# Building a nanobody interface on a PIN domain-containing protein

The most distinctive feature of this site is a phenylalanine on a target helix, a broad aromatic face that residues from all three of the binder's loops press against. Around it lie greasy residues from two helical stretches, with charged residues of both signs at the edges. The target is a PIN domain-containing protein from Alphaproteobacteria, and the sequence shown may be one domain of it. The binder is a nanobody, a single antibody domain that makes contact through three loops, CDR1, CDR2 and CDR3. All structures and outcomes here are computed, not measured, and only experiments could confirm them.

Target sequence: MASKPPVAVYDACVLYPFHLRNVLIQCAFDGLVEARWTDDIHDEWIRNLAANTQALPIERLIATRNRMKAVLPDADVSDYHRLIRNLRLPDLDDRHVLAAAIAGKASLIVTWNLRDFPGKRPCFLRCNQPVSG
Starting binder sequence: QVKLEESGGGSVQAGGSLRLSCAASGHIYSNDVFGWFRQVPGKEREGVARINDDFGLIWYADSVRDRFTISQDNAKNTVYLQMNSLKLEDTAIYYCTLSKGAYRDRTGRVAVWGQGTQVTVSS

This is the structural model for those sequences.
């Protein structure tokens, strides 16, 4: 495979749903995308899921995060916090995701938040290989 | 220290099938990724398939998709590559591999290589 896949930050909102998270991990495992994420992104989806779903102990969610990081070891982005203060976005909580994209040299942010990707549909539409089901 | 031992290579006519096996000894972790690479003499090793069974993740190179199937039997610490509809271009040395996490398409993340098993497809 000669061409390089796009580099994409996975926002917390697309990692929150179980089935979408699995599809996104598979896309990265396939080499269709170079996934990126941060500890702040993981903390956000874990915190929200633990608060909204009593059947999921936080220990299981932390274990899931650790498995994700281990199977995609190149995905972790660090050293992005100094970029945050120069970013102007409508929601201050979205600044860390954009900063992560800059620091991780990502060309895409996969998110439901339309303010980060103007348009009508989820911004992750570029998984190039067909997914059954 | 993990060791990988391939078997099942050999000669077959085009259109035929072979099943490669790779027995792993040592400690296997749930995040380990097993794979198969192949090498045609004079060319670089290329990825053929990889699997992480714990996450249910499987990848195939485009050249083998729909013809090859990778599977893992955790009870036997064994990984298989079922190769169907074999073509002359599938002739290569096939290596079982283990890595700590997914590798994109580079050999530099492979932690363990098997010794290799020859597959020869003839007309």
């Amino acid at each position: 495979m000669a061409s390089k896949p796009p580099v994409a930050v996975y926002d917390a909102c697309v990692l929150y749903p179980f089935h979408l998270r699995n599809v996104l991990i598979q896309c990265a495992f396939d080499g269709l995308v170079e996934a990126r994420w941060t500890d702040d992104i993981h903390d956000e989806w874990i915190r929200n899921l633990a608060a909204n779903t009593q059947a999921l102990p936080i220990e299981r969610l932390i274990a899931t995060r650790n498995r994700m990081k281990a199977v995609l070891p190149d995905a972790d982005v660090s050293d992005y916090h100094r970029l945050i203060r120069n970013l102007r976005l409508p929601d201050l909580d979205d600044r860390h995701v954009l900063a992560a994209a800059i620091a991780g040299k990502a060309s895409l942010i996969v998110t439901w938040n339309l303010r980060d990707f103007p348009g009508k549909r989820p911004c992750f539409l570029r998984c190039n290989q067909p997914v059954s089901g | 220290q993990v060791k990988l031992e391939e078997s099942g290579g050999g000669s077959v006519q085009a259109g035929g099938s072979l099943r490669l096996s790779c027995a792993a000894s040592g400690h296997i972790y749930s995040n380990d990724v097993f794979g198969w690479f192949r090498q045609v003499p004079g060319k670089e090793r290329e990825g053929v398939a990889r699997i992480n069974d714990d996450f249910g993740l499987i990848w195939y190179a485009d050249s083998v998709r729909d013809r090859f199937t990778i599977s893992q039997d955790n009870a036997k610490n064994t990984v298989y590559l079922q190769m169907n509809s074999l073509k002359l271009e599938d002739t290569a040395i096939y290596y079982c591999t283990l890595s700590k996490g997914a590798y994109r398409d580079r050999t530099g993340r492979v932690a363990v290589w098997g010794q290799g098993t020859q597959v020869t497809v003839s007309s």

Residues are numbered sequentially along each chain. The central phenylalanine is the target's F29. In the starting model, the binder's V33 (CDR1), R50, N52, L57 and W59 (CDR2) and A102 (CDR3) all pack on it. F55 in CDR2 covers I25, R67, M68 and V71, while N31 in CDR1 sits on A70. Salt bridges ring this core: D54 with R67, R104 with E34, and R109 with D74. Each variant below is compared with the best design so far, by predicted binding.

1. The first variant carries I58T+K100T. I58, in CDR2, makes a backbone hydrogen bond to the target's Q26; K100, in CDR3, lies at the edge of P73. The variant scores below the starting design, which stays in place. Neither new threonine is placed with confidence, so its contacts are unknown. Both edits shorten a side chain, which may loosen the rim, but the pair cannot be separated.

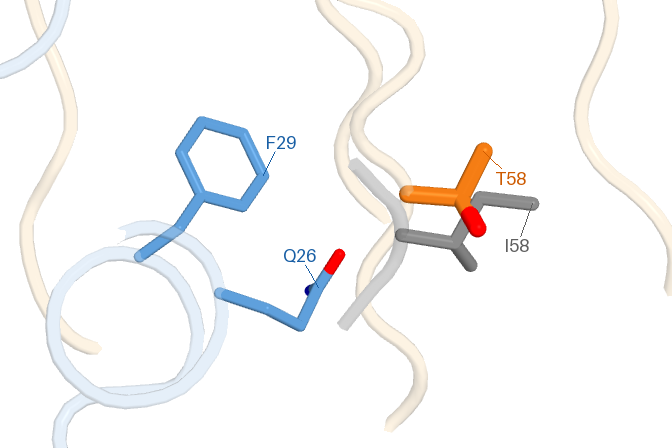
Close-up of I58T, with the old side chain gray, the new one orange and the target's Q26 and F29 blue. Throughout, dashed lines are the polar contacts of just the one model drawn; the discussion ignores those that don't recur across predictions.

2. The next variant, K100V+R109N, is confined to CDR3. K100 grazes P73, and R109 forms a salt bridge with the target's D74. It scores below the best design so far, and both edits are dropped. The model gives no dependable position for either new side chain. Both edits remove a positive charge, and asparagine cannot form a salt bridge with D74, a plausible reason for the drop.

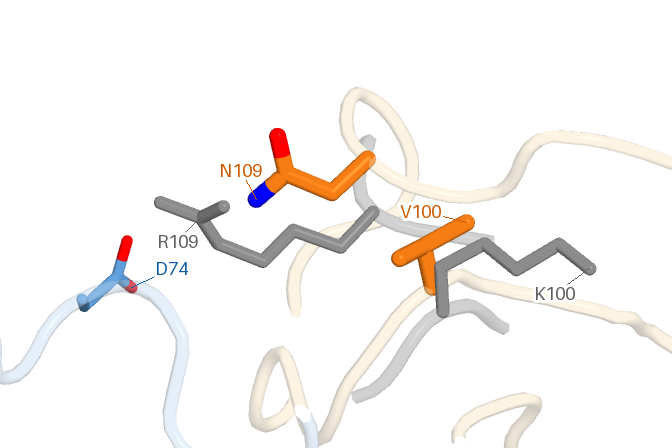
Close-up of K100V and R109N, with the target's D74.

3. L57N+R104I changes one residue in each of two loops. L57, in CDR2, packs on I25, Q26, F29 and V71; R104, in CDR3, packs on E34 and bridges to it. Again the score falls below the best design so far, which is kept. Neither replacement settles into a reliable pose. The edits put a polar group where a greasy one was and a greasy one where a charge was, probably a mismatch at both places, though their shares are unknown.

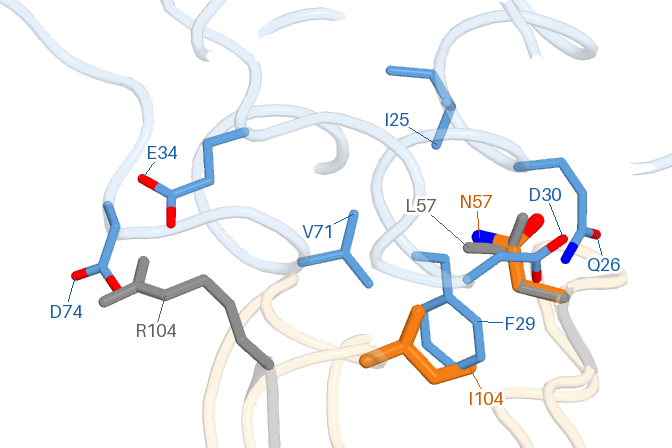
Close-up of L57N and R104I, the variant laid onto the earlier design's pose, with the target's I25, Q26, F29, D30, E34, V71 and D74.

4. I51V+L57I makes two gentler edits in CDR2. I51 only brushes F29, while L57 has the broad greasy contacts just described. This variant, too, scores below the best design so far and is set aside. The new side chains are not confidently placed. Both remain greasy, so polarity cannot explain the loss; the altered shape of the side chains may matter, but the contacts do not settle it.

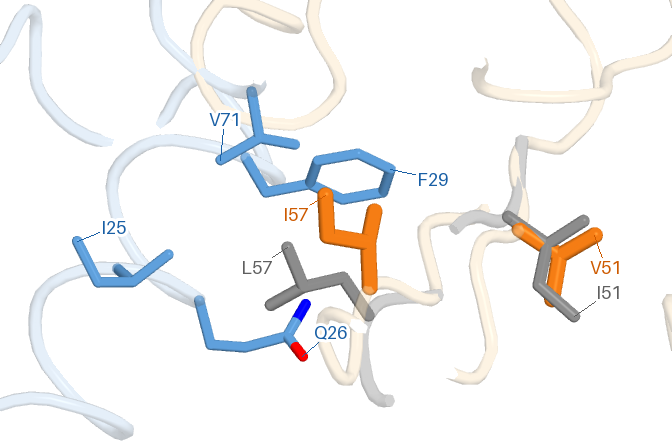
Close-up of L57I and I51V, the variant laid onto the earlier design's pose, with the target's I25, Q26, F29 and V71.

5. V33I is a single edit in CDR1, where V33 packs on F29. The variant scores above the best design so far, so I33 is carried forward. The isoleucine keeps the contact with F29, while N52 elsewhere gives up its own. The likely reason is size: isoleucine offers the aromatic ring a little more greasy surface than valine does.

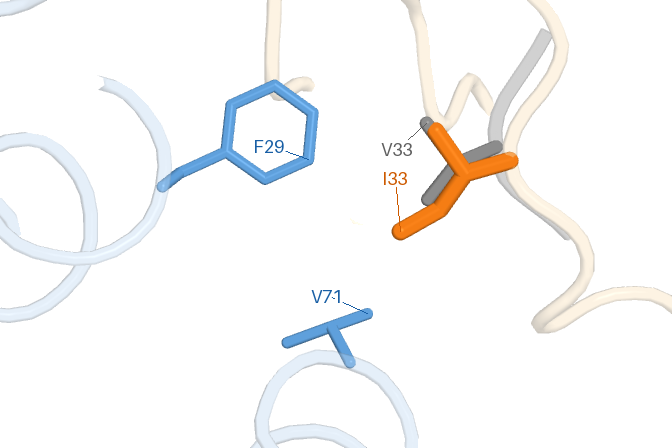
Close-up of V33I, with the target's F29 and V71.

6. D54L is tested in CDR2. In the design now carrying I33, D54 lies only lightly against R67, although the starting model shows a salt bridge there. The variant scores far below the best design so far, and D54 is retained. The leucine's position is uncertain. Leucine has no negative charge to offer the positively charged R67, which probably accounts for at least part of the loss.

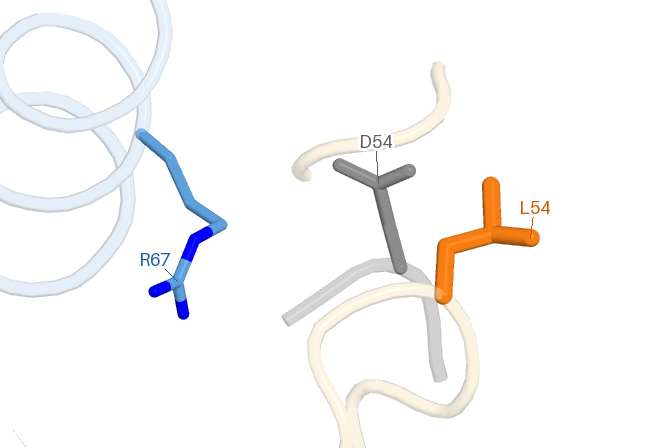
Close-up of D54L, with the target's R67.

7. R104Y returns to CDR3. In the current model, R104 hydrogen-bonds to the backbone of the target's S3 and packs on G31, no longer bridging to E34. The variant scores below the best design so far, so the arginine stays. Tyrosine finds no trustworthy pose here. It lacks arginine's positive charge and length, and may not replace those contacts.

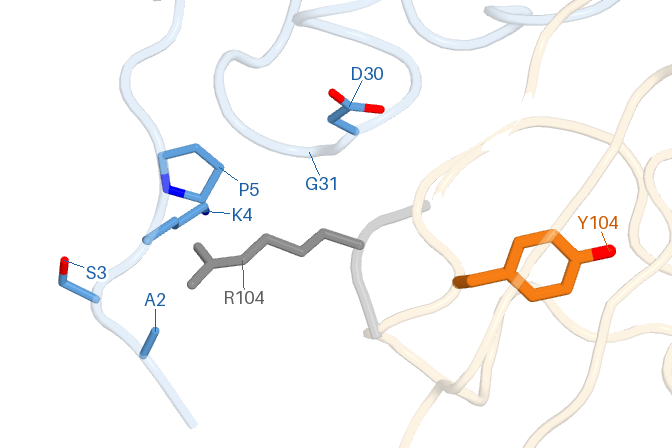
Close-up of R104Y, the variant laid onto the earlier design's pose, with the target's A2, S3, K4, P5, D30 and G31.

8. F55L trims a large aromatic residue in CDR2. F55 packs on I25, R67, M68 and V71. The variant scores level with the best design so far, and F55 stays for now. L55 keeps R67 and V71 but not I25 or M68. Nearby, N52 regains F29 and D54 gains a backbone hydrogen bond to R67, while L57 loses V71 and R104 loses G31. Gains and losses may simply offset one another.

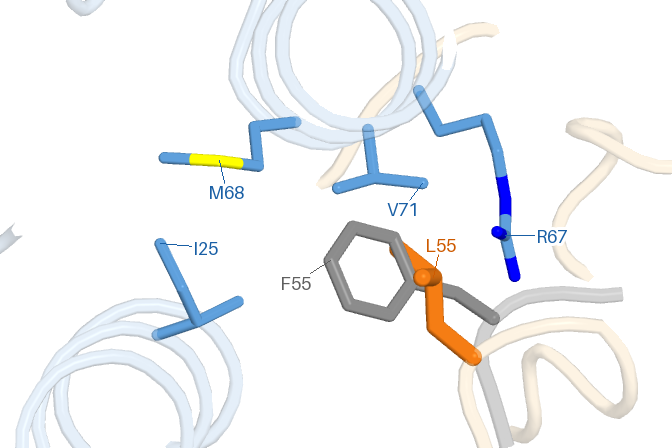
Close-up of F55L, with the target's I25, R67, M68 and V71.

9. N31T+F55L pairs that same CDR2 edit with one in CDR1, where N31 packs on A70; F55 has its four contacts as before. The pair scores above the best design so far, and T31 and L55 now join I33. T31 touches R67 as well as A70, L55 rests on R67 and V71, and L57 loses V71. Since F55L alone makes no difference, N31T probably supplies the gain, at least beside L55. Threonine's methyl group may suit A70 better than asparagine's polar end.

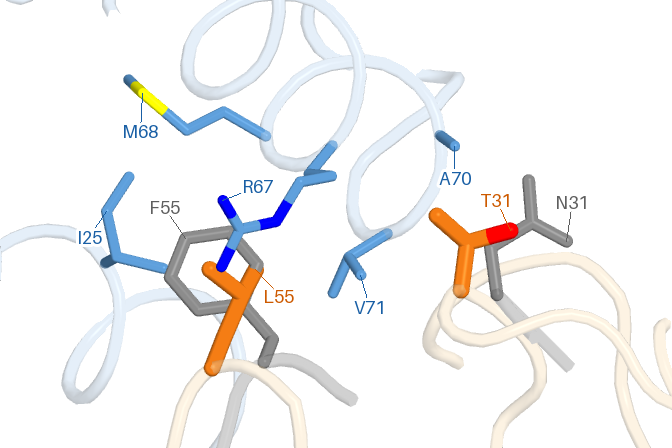
Close-up of F55L and N31T, with the target's I25, R67, M68, A70 and V71.

10. R50G+A102P alters two residues that meet F29. R50, in CDR2, packs on it and hydrogen-bonds to its backbone; A102, in CDR3, packs on it and shares a backbone-to-backbone hydrogen bond with V71. The variant scores far below the best design so far, and neither edit is kept. Neither new residue is modelled with confidence. Glycine removes the whole arginine side chain and proline stiffens the backbone, so either edit could be costly.

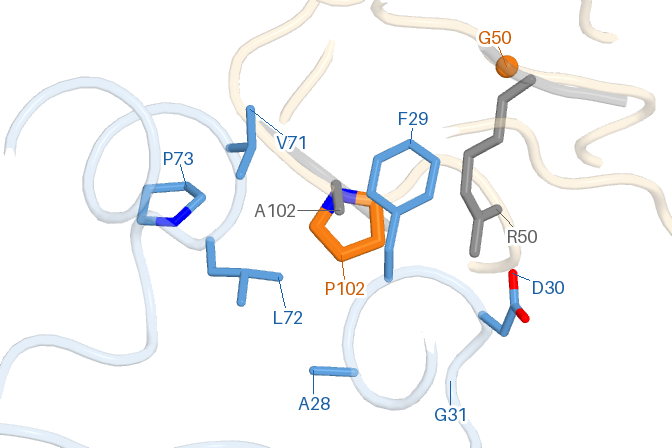
Close-up of A102P and R50G, with the target's A28, F29, D30, G31, V71, L72 and P73.

11. L55F+G101T restores the original phenylalanine in CDR2 and edits CDR3. L55 packs on R67 and V71, while G101 skims A70, V71 and P73. The result scores far below the best design so far, which keeps L55 and G101. Both new side chains are poorly resolved. Each is larger than the one it replaces, so crowding is a fair guess, but the blame cannot be divided.

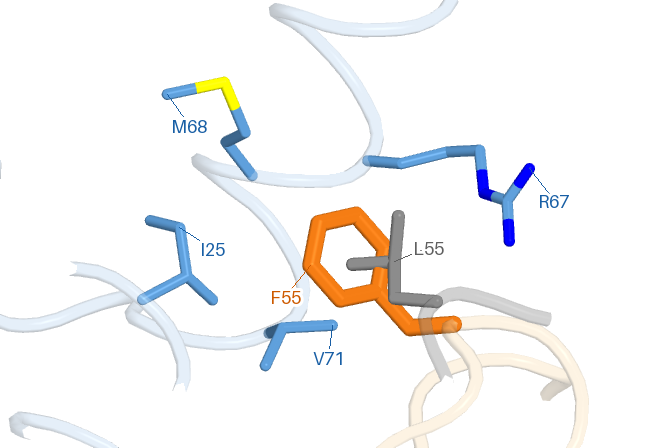
Close-up of L55F, with the target's I25, R67, M68 and V71.

12. V110G falls near the end of CDR3, at a residue with no steady contact with the target. The variant scores below the best design so far, and V110 is kept. G110 makes no steady contact either, but its neighbour R109 loses the salt bridge with D74. Glycine is the most flexible residue, so the loop may hold R109 less firmly.

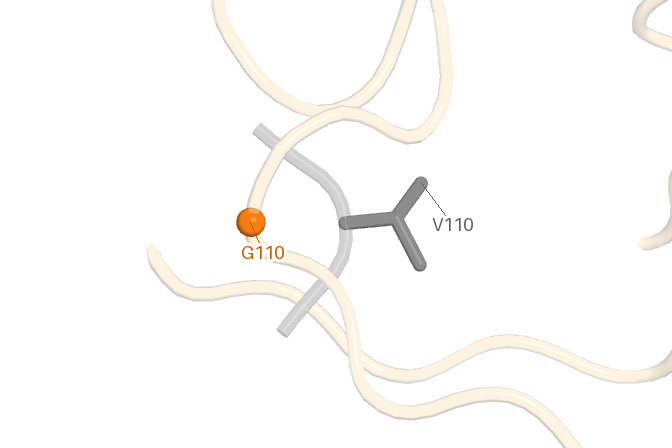
Close-up of V110G, with the old binder laid onto the new pose and no target residue close enough to be drawn.

13. D105A is another CDR3 edit away from direct contact, since D105 has no steady partner on the target. This variant scores far above the best design so far, and A105 joins T31, I33 and L55. A105 touches nothing steadily itself. Elsewhere, R50 adds a hydrogen bond to the backbone of D30 and R106 forms a salt bridge with E34, while R109 loses D74. Removing a negative charge from the loop may leave its arginines freer to meet the target's acidic residues.

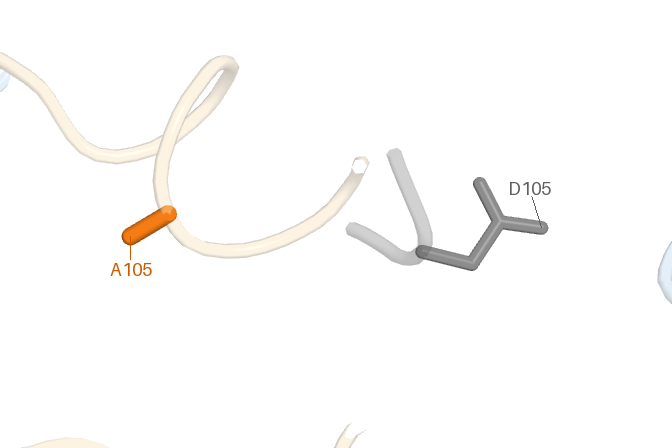
Close-up of D105A, with the old binder laid onto the new pose and no target residue close enough to be drawn.

14. G56Y places a large aromatic side chain in CDR2, where G56 sits at the margin of Q26. The variant scores far below the best design so far, so glycine remains. Y56 has the same marginal contact with Q26, and the contacts do not explain so large a drop. The added bulk may disturb the loop.

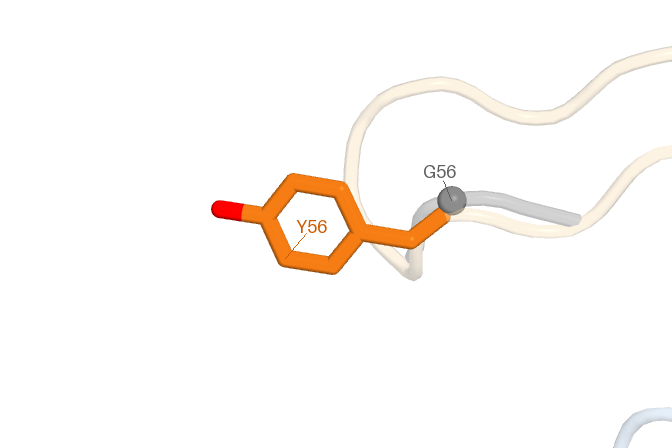
Close-up of G56Y, with no target residue close enough to be drawn.

15. G101R+A102R puts two arginines side by side in CDR3. G101 lies close to A70, V71 and P73; A102 packs on F29 and pairs with V71 through the backbone. The variant scores far below the best design so far, and both small residues stay. The arginines have no well-defined position. Two long, charged side chains probably fit badly against this mostly greasy surface.

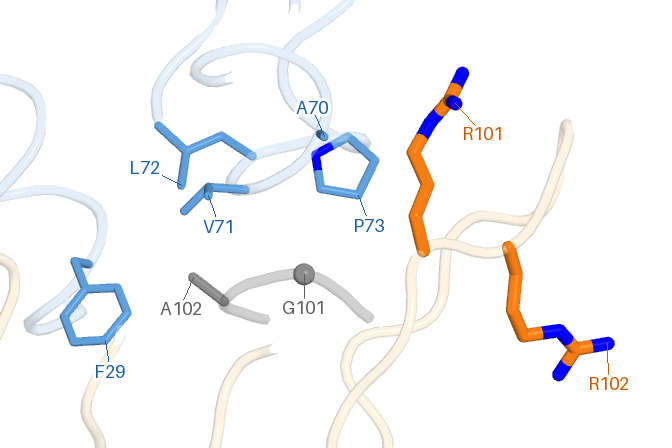
Close-up of A102R and G101R, the variant laid onto the earlier design's pose, with the target's F29, A70, V71, L72 and P73.

16. L55I, in CDR2, exchanges one greasy residue for another of equal size. L55 packs on R67 and V71. The variant scores far below the best design so far, which keeps leucine. I55 is not placed reliably. Size and greasiness are matched, so the difference in branching is the likeliest cause.

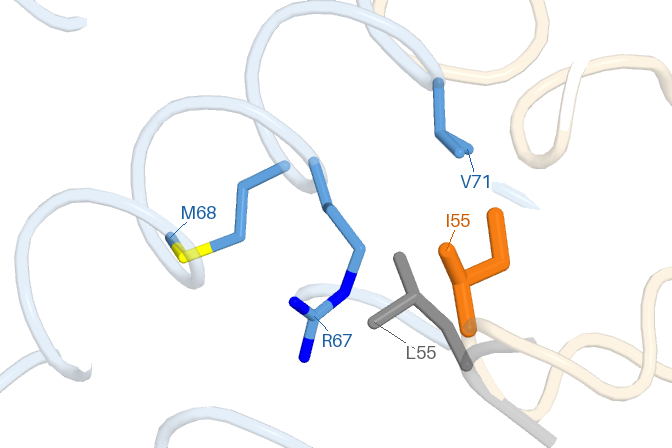
Close-up of L55I, the variant laid onto the earlier design's pose, with the target's R67, M68 and V71.

17. L55M+A102S combines edits in CDR2 and CDR3. L55 covers R67 and V71, and A102 meets F29 and V71 as before. The variant scores below the best design so far, so neither edit is adopted. M55 trades V71 for M68 while holding R67. S102 keeps both of alanine's contacts and adds a hydrogen bond to the backbone of F29. The lost V71 contact may matter, but the extra bond evidently does not make up the difference.

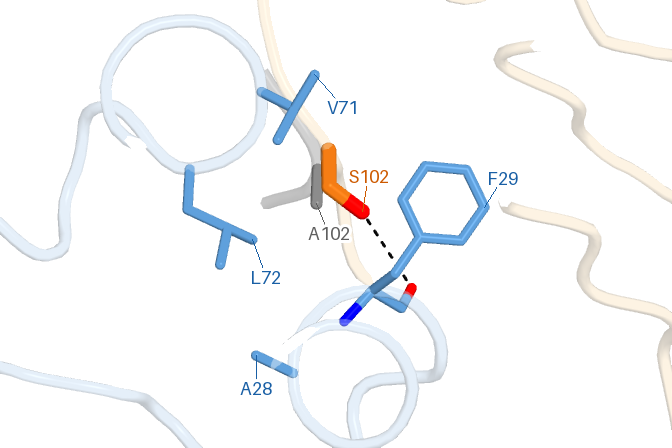
Close-up of A102S, with the target's A28, F29, V71 and L72.

18. L57F enlarges a central CDR2 residue, L57, which packs on I25, Q26 and F29. The variant scores far below the best design so far, and L57 stays. The phenylalanine has no confident pose. It is greasy but bulkier and flat, and probably does not fit the space leucine fills.

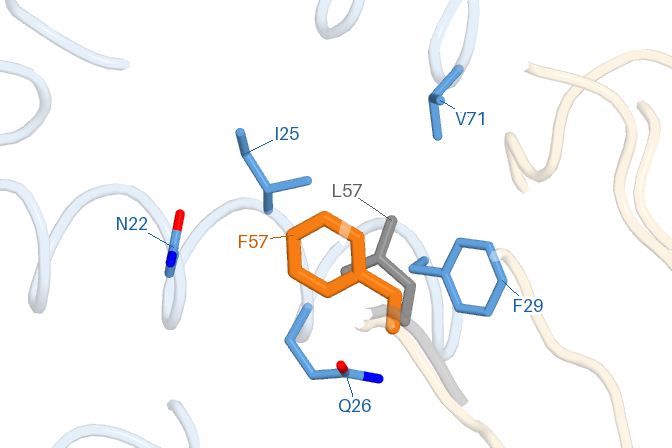
Close-up of L57F, with the target's N22, I25, Q26, F29 and V71.

The overall best design is therefore the start plus N31T, V33I, F55L and D105A, and it scores far above the start.

Final binder sequence: QVKLEESGGGSVQAGGSLRLSCAASGHIYSTDIFGWFRQVPGKEREGVARINDDLGLIWYADSVRDRFTISQDNAKNTVYLQMNSLKLEDTAIYYCTLSKGAYRARTGRVAVWGQGTQVTVSS

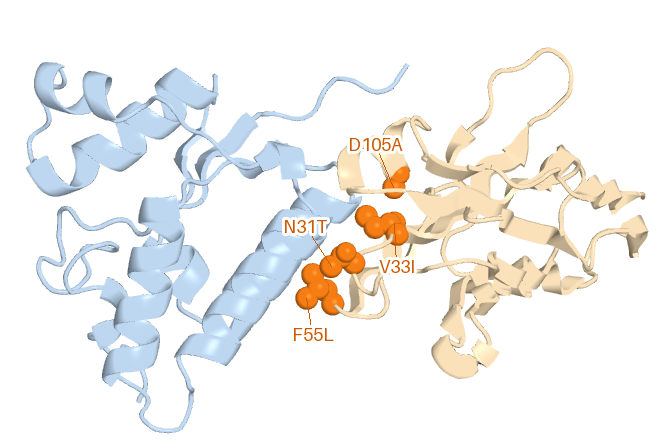
The whole final complex, with the target pale blue, the binder pale orange and the side chains that differ from the start shown as orange spheres.

What this target wants, as far as the predictions go, is a close greasy fit around F29 with charges matched at the rim. Position 33 favors isoleucine over valine against F29. Position 57 favors leucine: phenylalanine fares badly by itself, and asparagine and isoleucine do so in company with other edits. Position 55 depends on its surroundings. Phenylalanine and leucine are level in the earlier design, but once T31 is present leucine is favored; isoleucine is clearly disfavored, while methionine and the return to phenylalanine were tried only with a second edit. Position 31 favors threonine, at least beside L55.

In CDR3, the predictions favor keeping A102 small and leaving G101 alone, although every edit at either position came as part of a pair. R50 also looks worth keeping, with the same caution.

At the rim, an acidic residue at 54 suits R67, and an arginine from CDR3 suits E34, a role R104 fills at the start and R106 at the end. The bridge from R109 to D74 seems less essential, since the largest gain comes without it. That gain also shows that a residue touching nothing can matter: the predictions disfavor a negative charge at 105. What to avoid is bulk at 56, extra flexibility at 110, and the assumption that more contacts always mean stronger predicted binding.